The target is a gamma carbonic anhydrase family protein from Flavobacteriaceae. The site is a largely helical surface where hydrophobic side chains lie among charged ones, and the binder is a 63-residue minibinder.

Target sequence: MKKQENNSYIHSSSFIYGNCKIDSKSSVWPLVVMRAEDHHILINEQTNIQDGTIIHVGYRHPVIIGKNCTVGHKVLIHGAIIGNDCVIGSGAMILDGAIIEDGCVVEAGAIIREGEIVKNTLGKQAFEQTIKNRFLSLMYYENAKAYAEGNYRLWSEPEFKKQQKKVLIEMMMEAKNQNEKSTF

Starting binder sequence: SMSEIFELFLRLVWNNLSPEDKEIAEDARAKLRAAGDNPSPEQKQQFEDIIDRNIGAILVGRR

Predicted structure:
């Protein structure tokens, strides 16, 4: 991992061409390909793009991925818009004009067809899924920092596990307070 | 409260718990509810142990 000036992290084995913007705390893992010839690719804050994923703009379709997303291994994203707090399962294909709403989990190996809209229908469970998705994205940000320093085993360290348990509890407490306010 | 946070945690990881951990978690939840605002050190430790064993389920994309 190489730390960029804006505090994003890009692996040297990944190839990024054209109009691509990768925001702070985001990470691009090994063997990722991004190509933005006719439109732009935007990777919003604290989003991680895992190993072997291919992102390509489509005809008249940019690729926009929201904040705090995890895009799994060997995903194909072609001309699609992904909201905030999403998890894209490994091996998924997401095609031109598809829209993934905030807080969604796309199953591993799923095919989201052209123009398809994946809606978040979880109701109260959307709150819980958002906590999981944000925690996962934060953990990958911490892991990208560790990789940039030559530490490939951060998640196994006892002190890191202890600190991340505290972070999760704080996230759960904060999210619970926010959810209670929204019920008024 | 500790009971409410534990219930939220269990909802986050429930589908990844072993059958044994599901039984332990139900017992721990019941004990924390009964203790109200004053759980014993052992009840707190049981809660912490379940979190420690299962927090990794949030990190794994595998189902």
């Amino acid at each position: 991992m190489k730390k960029q000036e804006n505090n994003s992290y890009i692996h040297s084995s990944s190839f990024i061409y054209g109009n691509c913007k990768i925001d702070s705390k985001s990470s691009v893992w090994p063997l990722v390909v991004m190509r933005a010839e006719d439109h732009h690719i935007l990777i919003n804050e604290q989003t991680n793009i895992q190993d072997g994923t291919i992102i390509h703009v489509g005809y008249r379709h940019p690729v926009i991925i929201g904040k705090n997303c995890t895009v799994g291994h060997k995903v194909l994203i072609h001309g699609a818009i992904i909201g905030n707090d999403c998890v894209i399962g490994s091996g998924a294909m997401i095609l031109d004009g598809a829209i993934i709403e905030d807080g969604c989990v796309v199953e591993a190996g799923a095919i989201i067809r052209e123009g398809e809209i994946v809606k978040n229908t979880l109701g109260k469970q959307a709150f819980e899924q958002t906590i999981k998705n944000r925690f996962l994205s934060l953990m990958y940000y911490e892991n990208a920092k560790a990789y940039a320093e030559g530490n490939y085993r951060l998640w196994s360290e006892p002190e890191f596990k202890k600190q991340q348990k505290k972070v999760l509890i704080e996230m759960m407490m904060e999210a619970k307070n926010q959810n209670e306010k929204s019920t008024f | 409260s500790m009971s409410e946070i534990f219930e939220l945690f269990l909802r986050l990881v429930w589908n990844n718990l072993s059958p044994e951990d599901k039984e332990i978690a139900e017992d721990a939840r019941a004990k924390l509810r009964a203790a109200g605002d004053n759980p014993s050190p052992e009840q707190k430790q049981q809660f912490e142990d379940i979190i420690d064993r299962n927090i990794g389920a949030i990190l794994v994309g595998r189902r």

All structures and outcomes described here come from computation, and none has been measured.

## Positions 5 and 9

What does Ile5Leu + Phe9Leu do to the starting design? The pair is predicted to be harmful. In the binder's first helix, Ile5 rests against target Met172 and Met173, and Phe9 against target Leu168 and Met172. The leucines keep the hydrophobic character but change its shape, and the design has no reliable placement. Either edit could be responsible, and neither is kept.

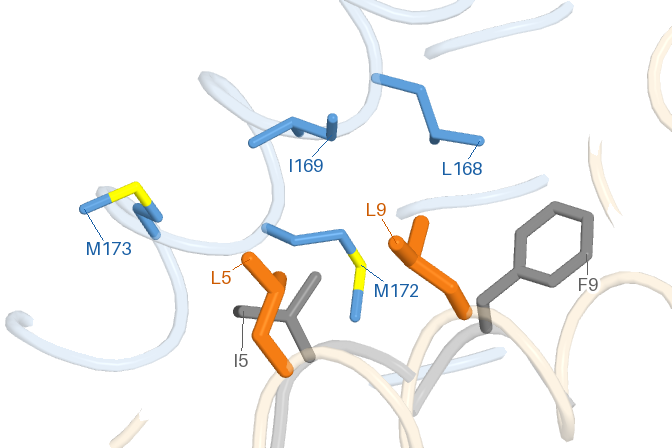
Ile5Leu + Phe9Leu near target Leu168, Met172 and Met173, with old side chains gray, new ones orange and target residues blue. Here and below, any dashes link polar atoms that lie close in one sampled model; the description keeps to bonds found in a majority of the models.

## Valine at position 8

How does Leu8Val fare? It is predicted to destabilize the complex. Binder Leu8, also in the first helix, meets a hydrophobic patch formed by target Phe127, Ile131 and Met172. Valine is shorter and may not reach it as well. Its pose is uncertain, and the starting design stays ahead.

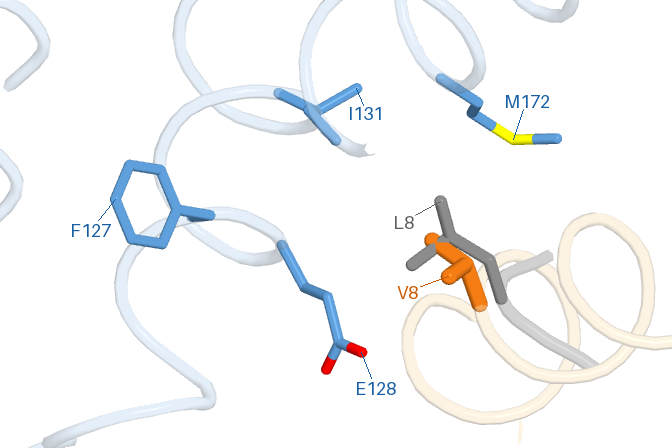
Leu8Val beside target Phe127, Ile131 and Met172.

## Position 58

What about Ile58Val, in the third helix? This edit is predicted to be helpful and gives the best design so far. Binder Ile58 touches target Lys132, Phe135 and Leu168, and valine keeps all but Leu168. Binder Leu59 also loses contact with target Trp155. These losses do not explain the gain, though a smaller side chain may let the helix settle more comfortably.

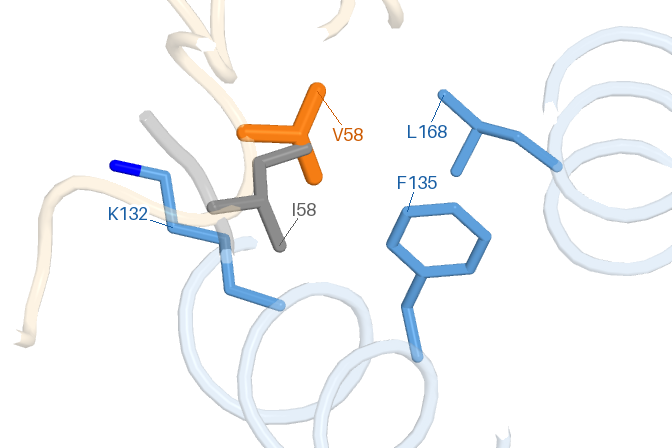
Ile58Val beside target Lys132, Phe135 and Leu168.

## Tyrosine at position 8

With Val58 in place, what does Leu8Tyr do? It is predicted to be very harmful and is dropped. Tyrosine brings a rigid ring and a polar hydroxyl to where leucine meets target Phe127, Ile131 and Met172. No dependable pose emerges, suggesting that this patch needs a particular fit.

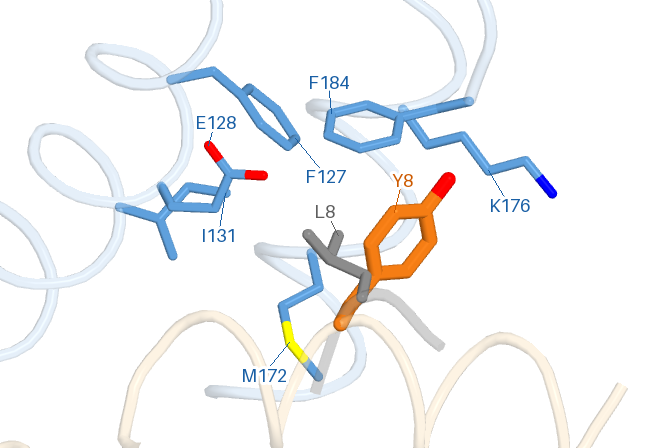
Leu8Tyr near target Phe127, Ile131, Met172 and Lys176.

## Positions 55 and 58

Where does Ile55Leu + Val58Thr lead? The combination is predicted to destabilize the complex greatly and is not kept. Binder Ile55 lies against target Gln164, Lys165 and Leu168, and Val58 against target Lys132 and Phe135. Leucine shifts a branch point, while threonine puts a hydroxyl in place of a methyl. Either could account for the poorly defined pose.

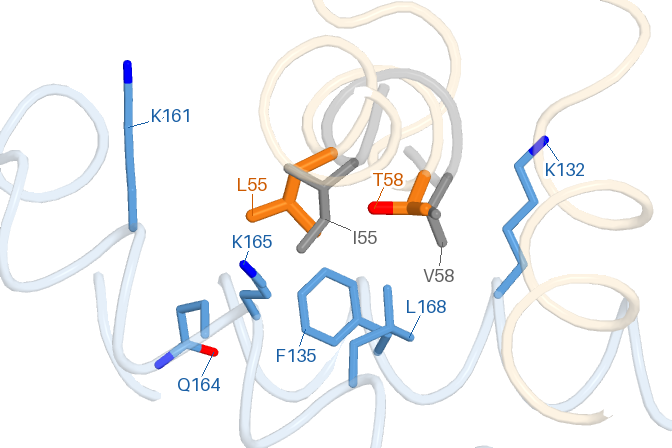
Ile55Leu + Val58Thr near target Lys132, Phe135, Gln164, Lys165 and Leu168.

## Position 12

How does the first helix respond to Leu12Phe? The edit is predicted to be strongly harmful, so leucine stays. Binder Leu12 nestles among target Glu128, Ile131, Lys132 and Met172, with a backbone hydrogen bond to Lys132. Phenylalanine's ring may be too bulky for such close quarters, and the binder cannot be placed with confidence.

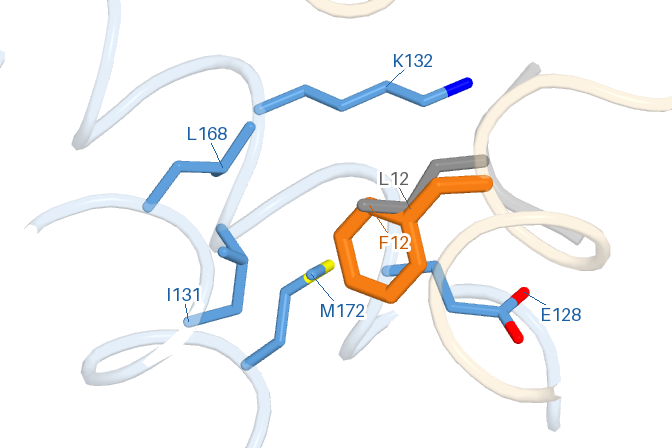
Leu12Phe among target Glu128, Ile131, Lys132 and Met172.

## Positions 4 and 8

What follows from Glu4Arg + Leu8His? Together they are predicted to destabilize the complex severely and are discarded. Binder Glu4 lies against target Lys176, so arginine would bring like charges together. Histidine would put a polar ring on Leu8's hydrophobic patch. Both are plausible reasons why no clear pose appears.

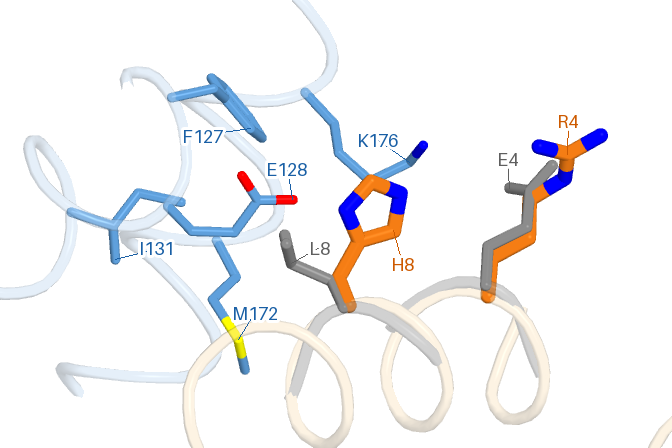
Glu4Arg + Leu8His laid onto the earlier pose, near target Phe127, Ile131, Met172 and Lys176.

## Positions 8 and 12

And Leu8Gln + Leu12Val? This design is set aside, as the pair is predicted to be very harmful. Both binder leucines touch target Ile131 and Met172. Making one polar and shortening the other probably weakens that shared packing, and the binder's position becomes uncertain.

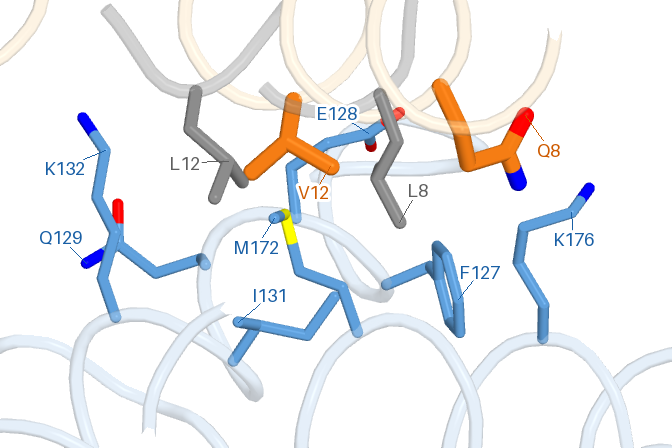
Leu8Gln + Leu12Val laid onto the earlier pose, near target Phe127, Ile131, Lys132 and Met172.

## Position 22

What happens with Lys22Arg, in the second helix? It is predicted to be harmless, with about the same result as the best design so far. Neither side chain touches the target consistently, and the positive charge is preserved. The edit is not carried forward.

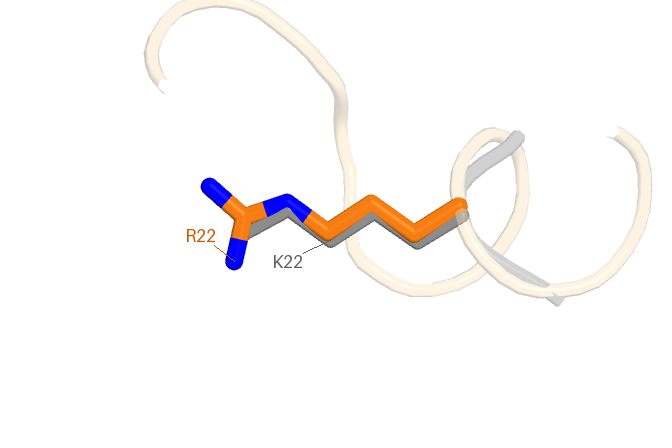
Lys22Arg, with no target residue close enough to be drawn.

## Alanine at position 8

What is the effect of Leu8Ala? It is predicted to destabilize the complex greatly, and leucine remains. Alanine suits a helix, but its methyl probably leaves target Phe127, Ile131 and Met172 poorly covered, and no reliable pose is found. With valine and tyrosine, this suggests that both smaller and larger side chains fit less well.

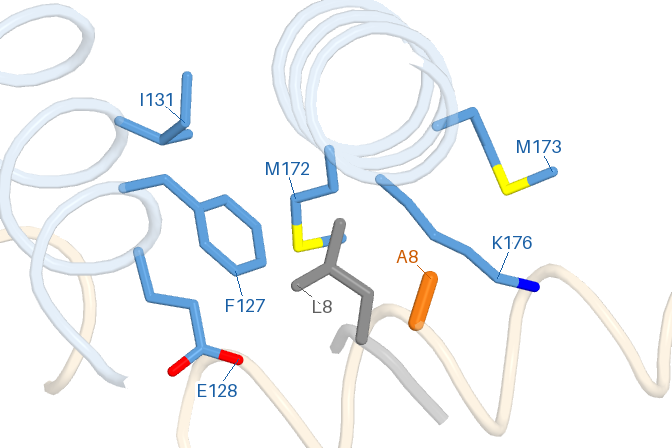
Leu8Ala near target Phe127, Ile131 and Met172.

## Positions 8 and 11

How does Leu8Tyr + Arg11Asp compare? The pair is predicted to be highly harmful and is dropped. Binder Arg11 forms a salt bridge with target Glu128, which aspartate would be expected to repel. The pose is unresolved, but tyrosine does that alone, so the cost of reversing the charge remains unknown.

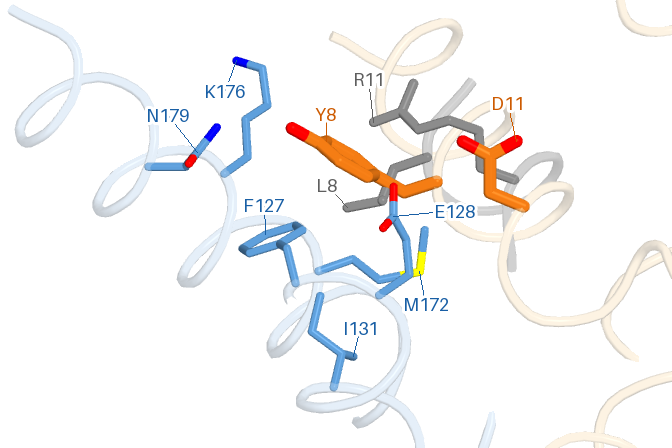
Leu8Tyr + Arg11Asp near target Phe127, Glu128, Ile131 and Met172.

## Positions 8 and 12 again

What comes of Leu8Gln + Leu12Met? These edits are predicted to destabilize the complex sharply, and neither is kept. Flexible methionine could in principle stand in for binder Leu12 against target Ile131 and Met172, yet the placement is again unreliable. Gln8 is common to both designs pairing these positions, which makes it a suspect without clearing methionine.

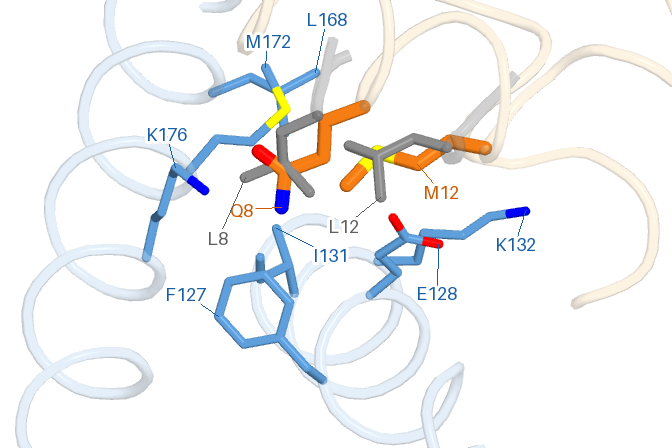
Leu8Gln + Leu12Met near target Phe127, Ile131, Lys132 and Met172.

## Positions 50 and 62

What does Ile50Tyr + Arg62Leu bring? The pair is predicted to stabilize the complex, making this the best design so far. Position 50, in the third helix, has no lasting target contact before or after. In the binder's terminal loop, Arg62 touches target Leu136 and Tyr140, whereas Leu62 reaches target Val87, Val105 and Lys132. Binder Val58 meanwhile loses contact with that lysine.

Leucine suits the valines and removes a positive charge from the lysine's neighborhood. That is a plausible explanation, but neither edit is tested alone.

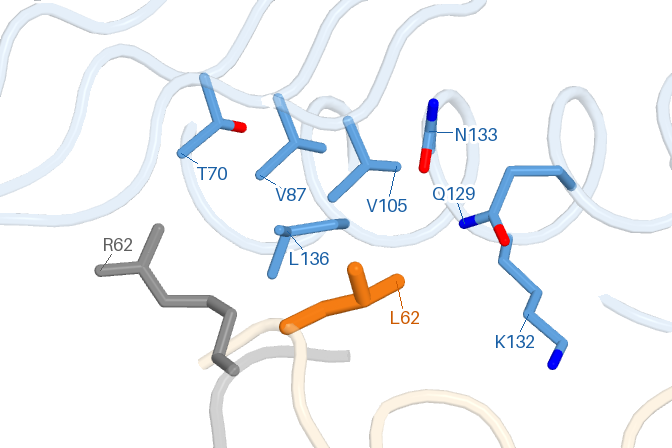
Arg62Leu near target Val87, Val105, Lys132 and Leu136.

## Position 8 in a new background

With Tyr50 and Leu62 carried forward, how does Leu8Tyr fare? It is again predicted to be very harmful and is discarded. Replacing the leucine against target Phe127, Ile131 and Met172 still leaves no trustworthy pose, so the distant edits apparently cannot compensate.

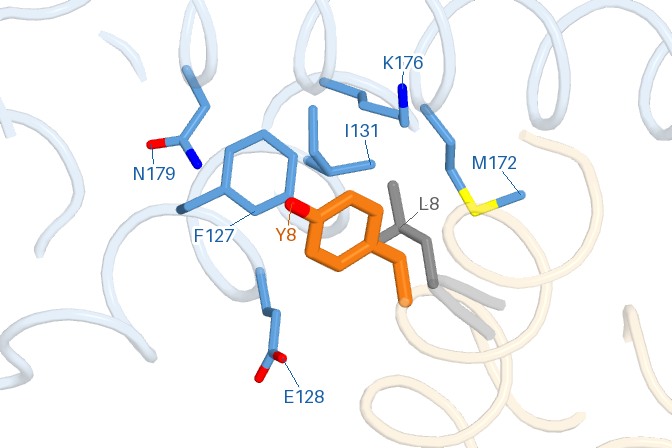
Leu8Tyr beside target Phe127, Ile131 and Met172.

## Positions 4 and 52

What about Glu4Gln + Asp52Phe? This combination is predicted to destabilize the complex severely and is not adopted. Binder Glu4 lies against target Lys176, and Asp52, in the third helix, forms a salt bridge with target Lys165. Each edit removes a negative charge beside a lysine, and either may contribute to the uncertain placement.

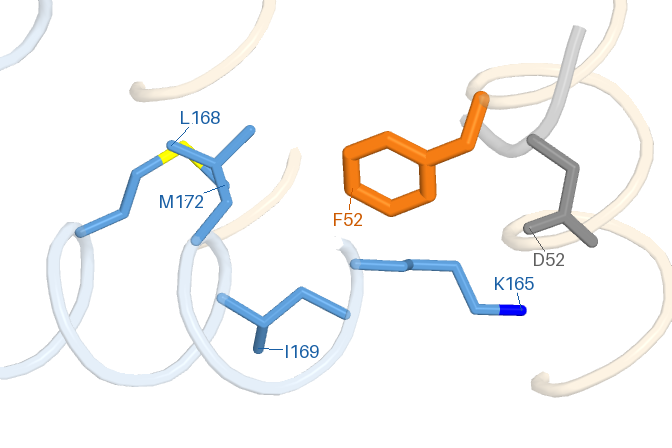
Asp52Phe laid onto the earlier pose, near target Lys165, Leu168 and Ile169.

## Position 55

How does Ile55Val turn out? It is predicted to be harmful, so isoleucine stays. Here binder Ile55 touches target Phe135, Lys165 and Leu168, while valine touches Phe135 and Gln164. Binder Val58 regains target Lys132, but Leu62 loses target Val87 and Val105. The missing methyl may matter both locally and for how the binder's end sits.

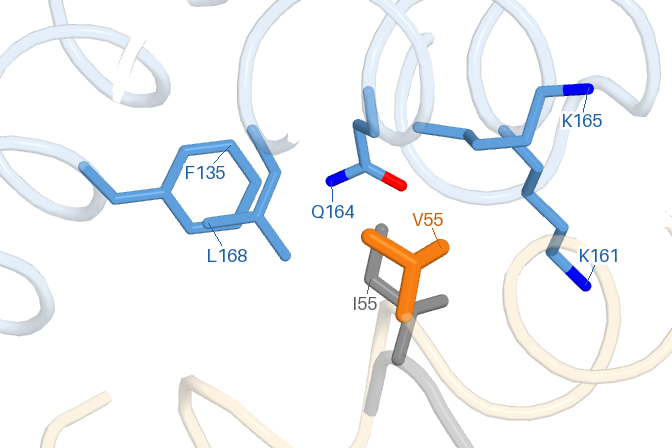
Ile55Val near target Phe135, Gln164, Lys165 and Leu168.

## Positions 9 and 52

What results from Phe9Gln + Asp52Pro? The pair is predicted to be strongly harmful and is dropped. Glutamine replaces the binder's ring against target Leu168 and Met172 with a polar amide. Proline removes the charge that pairs with target Lys165 and tends to disrupt helices. No convincing pose remains, and the two effects cannot be separated.

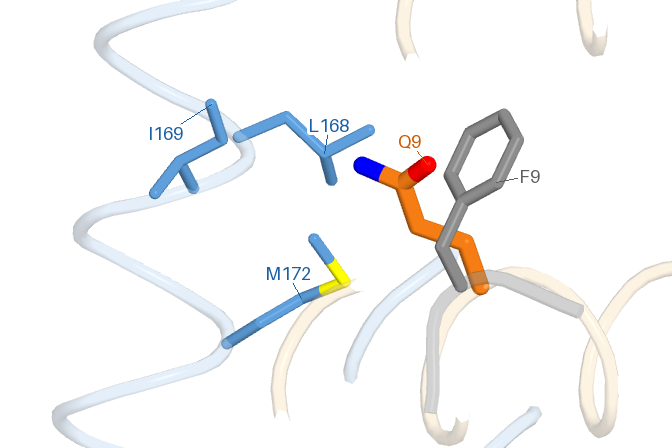
Phe9Gln laid onto the earlier pose, near target Leu168, Ile169 and Met172.

## Glutamate at position 52

What does Asp52Glu do? It is predicted to stabilize the complex and is kept. Glutamate retains the salt bridge with target Lys165 and also touches target Lys161 and Lys162, so its extra length seems to suit this positive cluster. Binder Glu48 gains packing against target Lys165 as Ile55 loses it, and binder Arg63 picks up target Leu136.

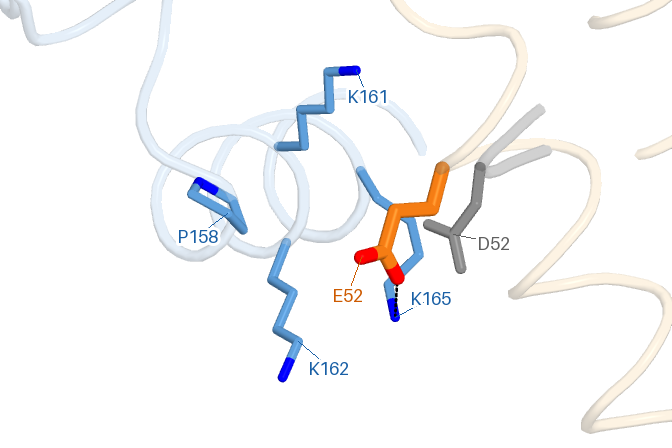
Asp52Glu near target Lys161, Lys162 and Lys165.

## What this target wants

The best design overall carries Ile50Tyr + Asp52Glu + Ile58Val + Arg62Leu. It has a confidently modelled interface and is predicted to form a much more stable complex than the starting design.

Final binder sequence: SMSEIFELFLRLVWNNLSPEDKEIAEDARAKLRAAGDNPSPEQKQQFEDYIERNIGAVLVGLR

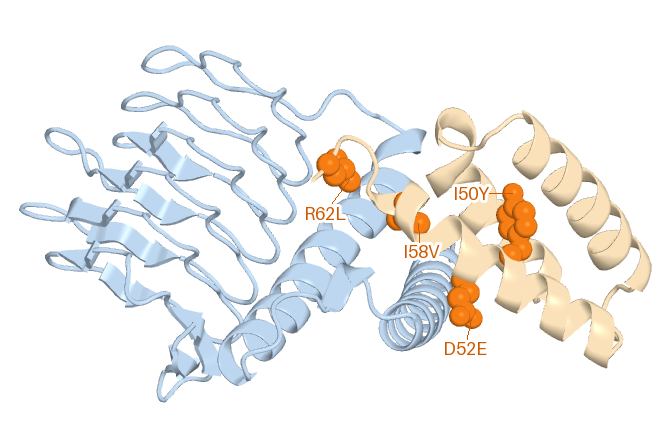
The whole final complex, with the target pale blue, the binder pale orange and side chains that differ from the start as orange spheres.

The predictions favor closely fitted hydrophobic side chains in the first helix. Binder Leu8 against target Phe127, Ile131 and Met172 is the clearest case, and Leu12 beside target Lys132 is preferred to phenylalanine. Binder Ile5 and Phe9 also cover target Met172, though they are only changed alongside other edits.

Near target Phe135, the predictions favor isoleucine over valine at binder position 55 and the reverse at 58. Binder Leu62 against target Val87 and Val105 is favored too, with the caveat that it arrives with Tyr50.

Around this core, the favored design matches charges. Binder Glu48 and Glu52 pair with target Lys165, Glu4 with target Lys176, and Arg11 with target Glu128. Among these, only the preference for glutamate over aspartate at 52 is tested alone.

The predictions argue most firmly against shrinking Leu8 or putting an aromatic ring at 8 or 12. Less directly, they discourage polar groups in the hydrophobic core, loss of the paired charges and proline within the third helix.